The target was the toxin component of a toxin-antitoxin system from Bacillota.

Target sequence: MLTDLFLAQLKQWAAEDPEITALLVVGSYARGTNKADSDLDLVILTSRKADMVKGPSFVARFGDVERQQTEEYGACTSVRAWYRDGREIEFGLVEPSWASVPLDSGTHRVLSDGYLVLADKEGLFTDLKL

Starting nanobody (VHH), numbered sequentially along the chain: QVQLQESGGGLVQPGGSLRLSCAASGSTFSKYYMGWYRQDPGKGRELVALISTGGSTEYAGSVKGRFTISRDNAKNTVYLEMSSLKPEDTAVYYCNAERYKFGAIIGDFWGQGTQVTVSS

This is the structural model for those sequences.
């Protein structure tokens, strides 16, 4: 799922959108333990979370969306997209405070389990100590 | 939904060893943080050992070097190898499964416990 082309699309999206502060891969793809049927978990740090949840047209940027669903996970709102090509991607939208130090225990566990930084415009993850 | 069943508790002499097992039902075992907790009567449960989804481990200071947590995802089982047991390790030991998504708890399950008694 994380091809060189798709990584470039994600990084370009983050660079073009002034509302995106940081973009992470978490979960099995961040650890390299993903299987062929694993969904991709992304965390998008944005000052405009509510607007992006309300108008989640950004998911169409990455392909033909067959189905999508919004789910709540505490401080994170996930927009889950199933693409016609078989990809399943969760776009986890959070305010930048999700990564505020000191980290709450849930965020700490997610990041300690492994994460990849695709974009970090404010250096939030440069020297993060876990 | 996950159901947890502990086994392997019992009576052992100081300096002895025990192996606790926790069998989990459910198809998503590999997605859970697994833990062992213990409890004295009238007290809260205390963390003994944790093992992450990726196999990283964490131990209470009082058991470090004596206890080893491990998991077998193919058997849906987590283990606690206890060695050099002391009377202070006497407690009911509970298996715990926690699942996190985007920093939120989405599953938190407990076994019924197994008694470990260390006495001469």
């Amino acid at each position: 799922m994380l091809t060189d082309l798709f990584l470039a699309q994600l990084k370009q999206w983050a660079a073009e959108d002034p509302e995106i502060t940081a973009l992470l891969v978490v979960g099995s793809y961040a650890r390299g333990t993903n299987k062929a049927d694993s969904d991709l978990d992304l965390v998008i740090l944005t000052s405009r979370k509510a607007d992006m949840v309300k108008g989640p047209s950004f998911v169409a940027r990455f392909g033909d969306v067959e189905r999508q669903q919004t789910e709540e996970y505490g401080a994170c709102t996930s927009v889950r997209a199933w693409y016609r090509d078989g990809r399943e991607i969760e776009f986890g939208l959070v305010e930048p405070s999700w990564a505020s130090v000191p980290l709450d225990s849930g965020t700490h566990r997610v990041l300690s389990d492994g994460y990849l930084v695709l974009a970090d415009k404010e250096g939030l993850f440069t020297d993060l100590k876990l | 939904q996950v159901q947890l069943q502990e086994s392997g508790g019992g009576l052992v002499q100081p300096g002895g060893s025990l192996r606790l097992s926790c069998a989990a039902s459910g198809s998503t075992f590999s997605k859970y943080y697994m833990g062992w907790y213990r409890q004295d009567p009238g007290k809260g449960r205390e963390l003994v050992a944790l093992i992450s989804t990726g196999g990283s481990t964490e131990y209470a200071g009082s058991v470090k070097g004596r206890f080893t947590i491990s998991r077998d995802n193919a058997k849906n089982t987590v283990y606690l190898e206890m060695s050099s047991l002391k009377p202070e390790d006497t407690a009911v030991y509970y298996c715990n499964a926690e699942r996190y998504k985007f920093g939120a708890i989405i599953g938190d399950f407990w076994g019924q416990g197994t008694q470990v008694t260390v006495s001469s």

All structures and binding effects described here were computed, and none was measured in an experiment.

Step 1 introduced p.Thr28Ile/p.Ile106Tyr into the starting design, the first incumbent, and predicted binding was sharply reduced. The binder's Thr28, in CDR1, had made no lasting contact, while Ile106, in CDR3, had rested against the target's Tyr73. The variant could not be placed reliably on the target. A bulkier ring may have crowded Tyr73, but the two mutations were not tested apart. Both were discarded.

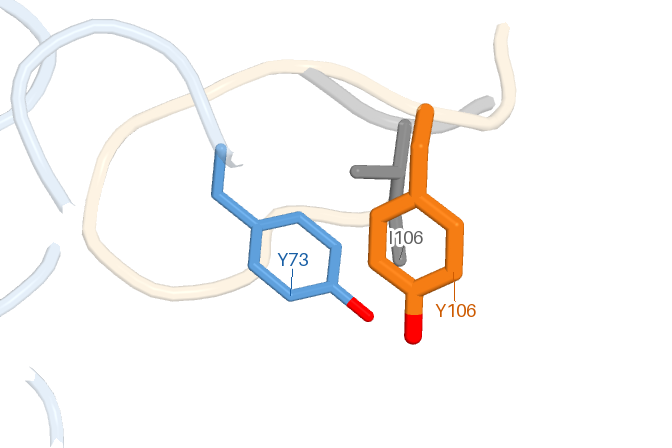
The binder's p.Ile106Tyr beside target Tyr73, with the old side chain in gray, the new one in orange and target residues in blue. In every panel, a dashed line is a polar contact in that particular model; some don't hold up in repeat predictions, and the text doesn't count them.

Step 2, p.Lys101Leu/p.Phe102Lys in CDR3, was predicted to weaken binding greatly. Lys101 had formed a salt bridge with target Glu90 and leaned on Tyr73. Phe102 had nestled among the target's strand residues Asp41, Val43, Tyr73, Cys76, Ser78, Glu90 and Gly92. No dependable complex emerged, plausibly because burying a charge in place of an aromatic ring is costly. The incumbent stood.

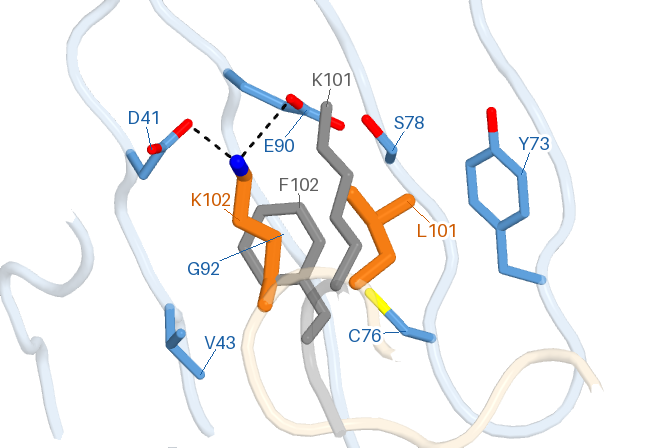
The binder's p.Lys101Leu/p.Phe102Lys with target Asp41, Val43, Tyr73, Cys76, Ser78, Glu90 and Gly92.

Step 3 made p.Asp108Asn in CDR3 and left predicted binding essentially unchanged. Neither the acid nor the amide touched the target consistently, so the charge at this binder position appeared to matter little. Asp108 was retained.

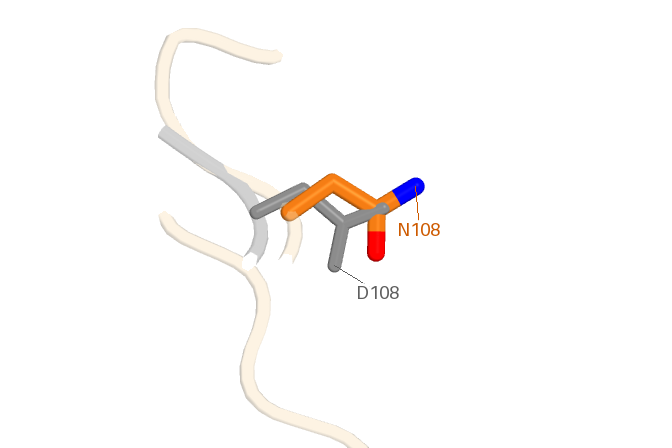
The binder's p.Asp108Asn, with no target residue near enough to be drawn.

With p.Lys101Asn in step 4, predicted affinity stayed about level. The binder's lysine had paired with target Glu90 but also lain near the like-charged Arg80. Asparagine hydrogen-bonded to Glu90 and Tyr73 and still lay against the Tyr73 ring. Elsewhere, the backbone of binder Gly103 gained a hydrogen bond to target Arg109, while binder Thr53, Glu98 and Tyr100 lost links to Asp113, Arg109 and Gly106, respectively. Gains and losses seemed to cancel, and Lys101 stayed.

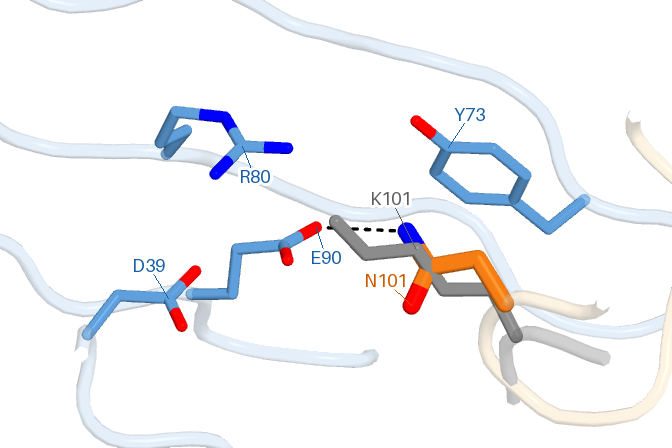
The binder's p.Lys101Asn with target Asp39, Tyr73, Arg80 and Glu90.

Step 5 combined p.Glu98Arg/p.Lys101Gly/p.Phe102Leu, all in CDR3, and ranked far worse. The binder's Glu98 had formed a salt bridge with target Arg109, which an arginine would be expected to repel. The other mutations removed the side chain that paired with target Glu90 and shrank the one lodged against the strands. With no trustworthy structure, the loss could not be apportioned, and all three were dropped.

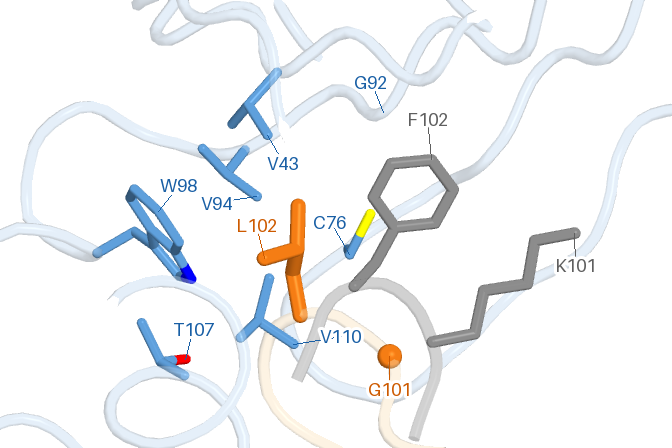
The binder's p.Lys101Gly/p.Phe102Leu with target Val43, Cys76, Gly92, Val94, Trp98, Thr107 and Val110.

In step 6, p.Tyr100Ile in CDR3 was predicted to strengthen binding. Tyrosine had touched Gly106 and Arg109 on a target helix and hydrogen-bonded to the arginine. Isoleucine kept only the nonpolar contact with Arg109, while binder Ser52 gained a hydrogen bond to target Asp113. The contacts did not fully explain the gain, though a compact side chain may have let the binder settle better against the helix. This variant became the incumbent.

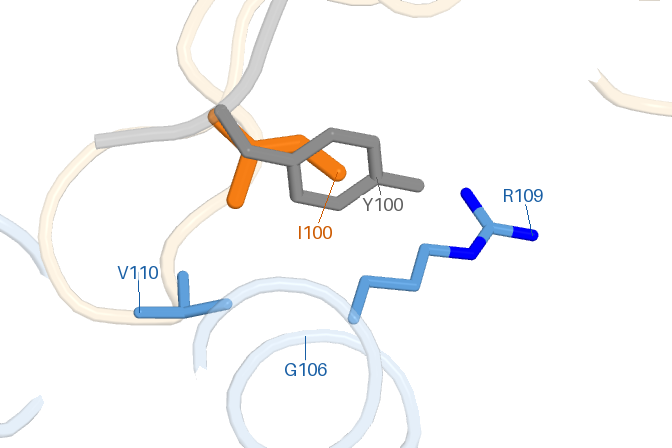
The binder's p.Tyr100Ile with target Gly106, Arg109 and Val110.

Step 7 tested p.Phe102Leu alone, and predicted affinity fell. Leucine preserved the binder's backbone hydrogen bond to target Trp98 and still met Cys76, Ser78 and Gly92, but it no longer reached Asp41, Val43, Tyr73 or Glu90. Being hydrophobic was apparently not enough, as this site seemed to need the breadth of an aromatic ring. Phe102 was kept.

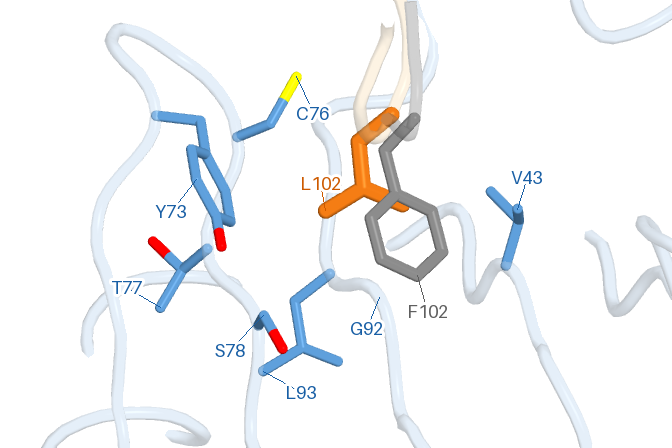
The binder's p.Phe102Leu with target Val43, Tyr73, Cys76, Thr77, Ser78, Gly92 and Leu93.

Step 8 brought p.Ser52Val/p.Thr53Arg/p.Glu98Asp, and predicted binding was improved. In CDR2, Ser52 and Thr53 had each hydrogen-bonded to target Asp113. Valine traded its bond for close contact with Arg109, Ser112 and Asp113, while Arg53 bonded to Asp113 through its backbone, despite lying near the target's positive Arg31. In CDR3, the shorter Asp98 maintained the salt bridge to Arg109, and binder Ser56 gained a hydrogen bond to the backbone of target Ser112. Fuller coverage of the helix may have helped, but no mutation could be credited alone. All three entered the incumbent.

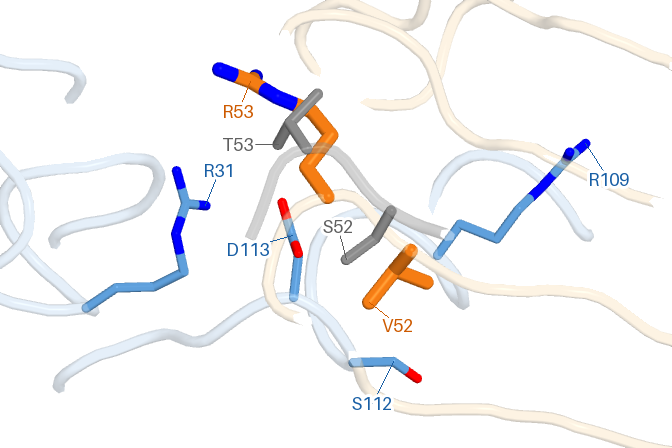
The binder's p.Ser52Val/p.Thr53Arg with target Arg31, Arg109, Ser112 and Asp113.

Step 9, p.Tyr33Lys/p.Arg53Pro, was predicted to destabilize the complex severely. The binder's Tyr33, in CDR1, had lain against target Arg109 and Asp113 and hydrogen-bonded to the latter. Lysine would bring a positive charge near Arg109, and proline, which lacks a backbone NH, could have disrupted the bond from position 53 to Asp113. These remained conjectures because the binding geometry was unresolved. Neither mutation was adopted.

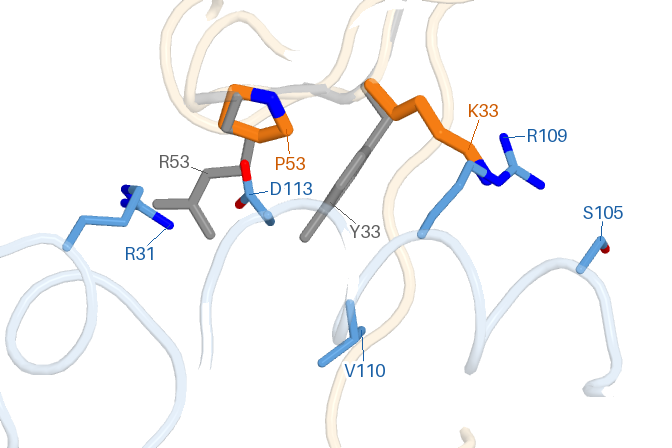
The binder's p.Tyr33Lys/p.Arg53Pro, overlaid on the earlier design's pose, with target Arg31, Ser105, Arg109, Val110 and Asp113.

Predicted affinity fell steeply in step 10, with p.Tyr33Asp/p.Asp98Gly. Aspartate replaced the binder's ring with a small acid near the target's own Asp113, and glycine removed the carboxylate that had paired with Arg109. Either could have undermined the hold on the helix, and the variant had no well-defined placement. The incumbent was unchanged.

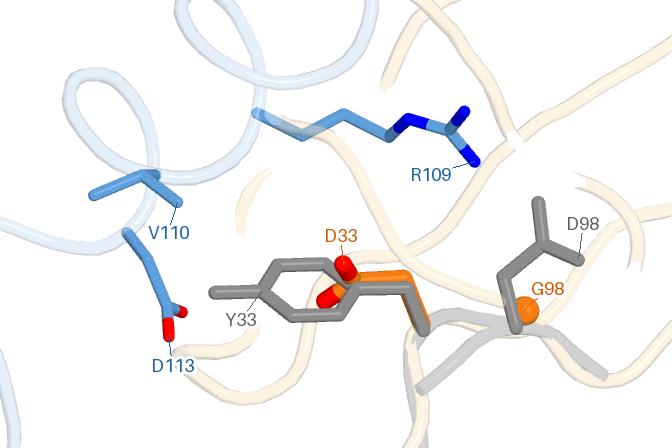
The binder's p.Tyr33Asp/p.Asp98Gly, overlaid on the earlier design's pose, with target Arg109, Val110 and Asp113.

Step 11 made p.Gly103Arg in CDR3, which ranked much worse. The binder's glycine had only grazed target Asp104, Gly106, Thr107 and Val110, yet replacing it left no credible bound arrangement. There was probably too little room for a long, charged side chain, or the loop needed a backbone shape that favors glycine. Light contact did not imply freedom to mutate, and Gly103 remained.

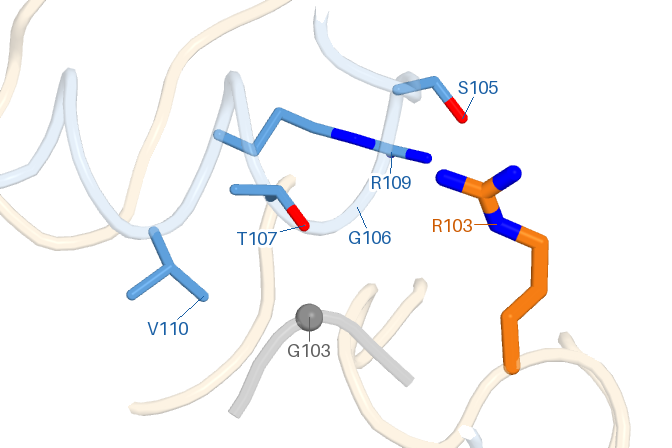
The binder's p.Gly103Arg, overlaid on the earlier design's pose, with target Ser105, Gly106, Thr107, Arg109 and Val110.

In step 12, p.Tyr33Arg was predicted to weaken binding markedly. The new arginine still touched target Arg109, setting like charges together, and lost tyrosine's contacts with Asp113. Binder Gly54 and Ser56 also lost their hydrogen bonds to target Asp113 and Ser112, and binder Ile100 shifted from Gly106 to Val110. Repulsion and the missing ring were likely causes, consistent with the earlier variants that carried a charge at position 33. The mutation was rejected.

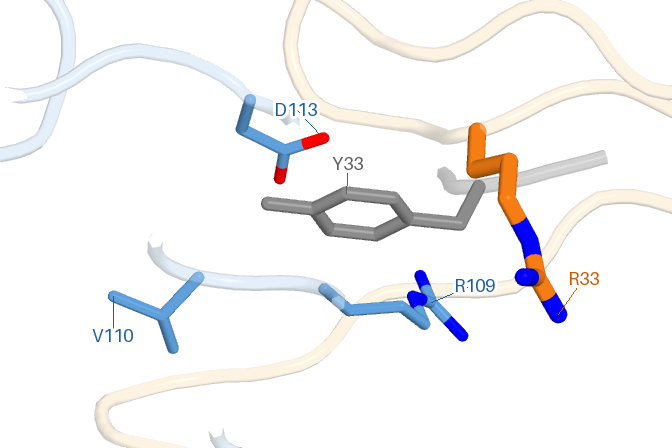
The binder's p.Tyr33Arg with target Arg109, Val110 and Asp113.

Step 13 paired p.Tyr33Phe/p.Leu50Trp and was predicted to stabilize the complex greatly. Phenylalanine gave up the hydrogen bond to target Asp113 but stayed against Arg109 and Asp113, so the hydroxyl appeared dispensable here. In CDR2, Leu50 had reached only Arg109, whereas tryptophan spread across His108, Arg109 and Ser112. Binder Arg53 also gained close contact and a salt bridge with Asp113, and Ile100 added target Val110. Aromatic faces suit the flat, charged end of an arginine, which may explain part of the gain. The pair was carried forward together as the new incumbent.

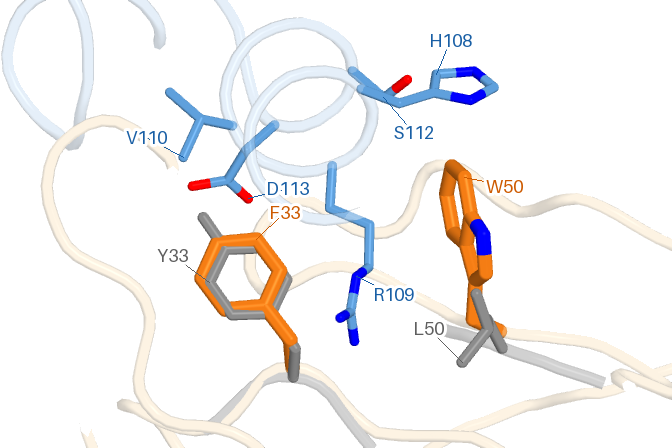
The binder's p.Tyr33Phe/p.Leu50Trp with target His108, Arg109, Val110, Ser112 and Asp113.

Step 14 restored two starting residues through p.Trp50Leu/p.Asp98Glu, and predicted binding was greatly reduced. Leucine lost target His108 and Ser112, while glutamate kept the salt bridge to Arg109 without aspartate's snug contact. Binder Val52 also slipped off Arg109, and Ile100 off Gly106 and Val110. This suggested that tryptophan, the shorter acid or both supported the surrounding fit. Trp50 and Asp98 stayed.

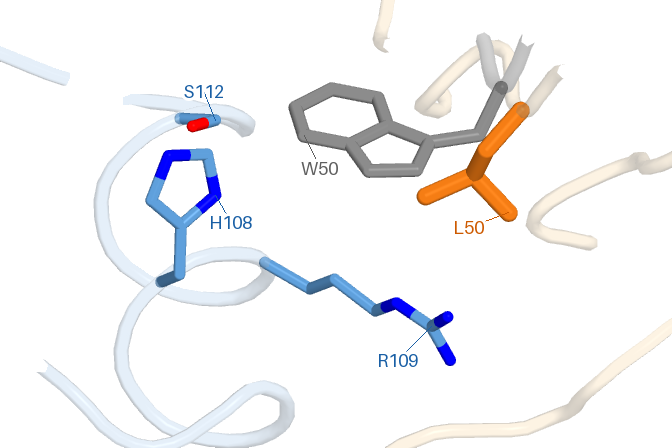
The binder's p.Trp50Leu with target His108, Arg109 and Ser112.

Step 15, p.Gly103Arg/p.Ala104Gly in CDR3, ranked far below the incumbent. Binder Gly103 had skirted the start of the target helix, and Ala104 had touched target Tyr73. The variant could not be positioned with any certainty. A neighboring glycine, which removed a methyl group and should have added flexibility, thus did not rescue the arginine. Both mutations were set aside.

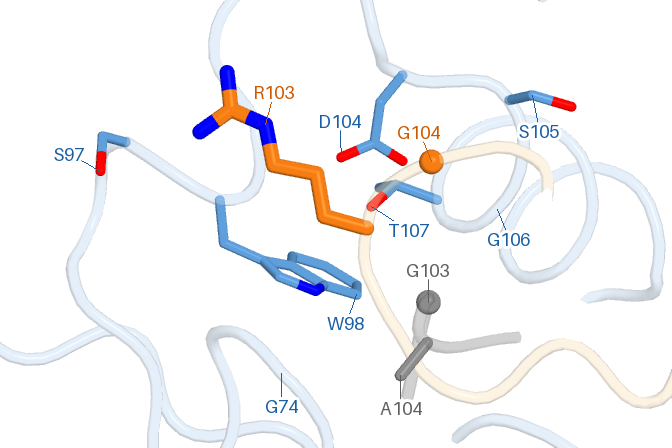
The binder's p.Gly103Arg/p.Ala104Gly, overlaid on the earlier design's pose, with target Gly74, Ser97, Trp98, Asp104, Ser105, Gly106 and Thr107.

Step 16 introduced p.Val52Leu/p.Ile100Phe/p.Ile106Leu, and predicted affinity dropped sharply. Binder Val52 had fitted against target Arg109, Ser112 and Asp113, Ile100 against Gly106, Arg109 and Val110, and Ile106 against Tyr73. Each replacement remained hydrophobic but lost its beta branch, and two were larger. Poor shape matching was a plausible cause, though no reliable structure was obtained and the mutations were not separated. None was retained.

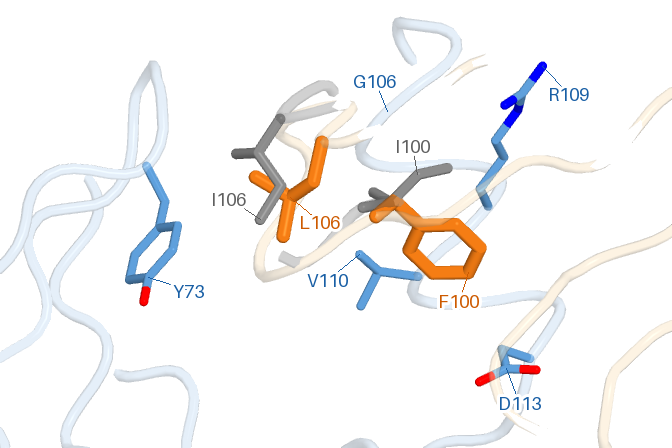
The binder's p.Ile100Phe/p.Ile106Leu with target Tyr73, Gly106, Arg109, Val110 and Asp113.

The best design overall came from step 13 and carried p.Tyr33Phe/p.Leu50Trp/p.Ser52Val/p.Thr53Arg/p.Glu98Asp/p.Tyr100Ile. It ranked far better than the start, with a confidently predicted interface.

Its sequence was: QVQLQESGGGLVQPGGSLRLSCAASGSTFSKYFMGWYRQDPGKGRELVAWIVRGGSTEYAGSVKGRFTISRDNAKNTVYLEMSSLKPEDTAVYYCNADRIKFGAIIGDFWGQGTQVTVSS

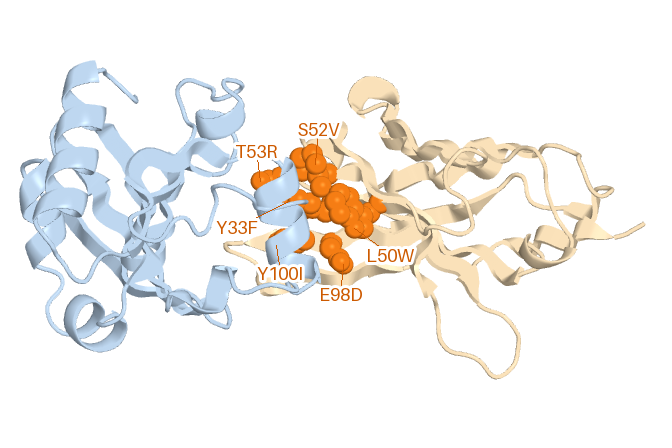
The final complex, with the target in pale blue, the binder in pale orange and side chains differing from the start as orange spheres.

The predictions favored a binder that enclosed the target helix around Arg109 and Asp113. That meant aromatic rings at binder positions 33 and 50, compact branched side chains at 52 and 100, and an acid at 98, aspartate in the best design. Arg53, Gly54 and Ser56 added polar links to target Asp113 and Ser112. Several of these residues arrived together, so their individual worth remained uncertain.

On the target's strands, the predictions favored phenylalanine over leucine at binder position 102, with Ala104 and Ile106 against Tyr73. Position 101 accepted either lysine or asparagine as a partner for target Glu90. The changes to avoid were a charge at 33, a smaller side chain at 102 and arginine in place of Gly103. Less certainly, because they were tested only in combination, the predictions also disfavored losing the acid at 98, putting a charge at 102 and adding bulk at 52 or 106.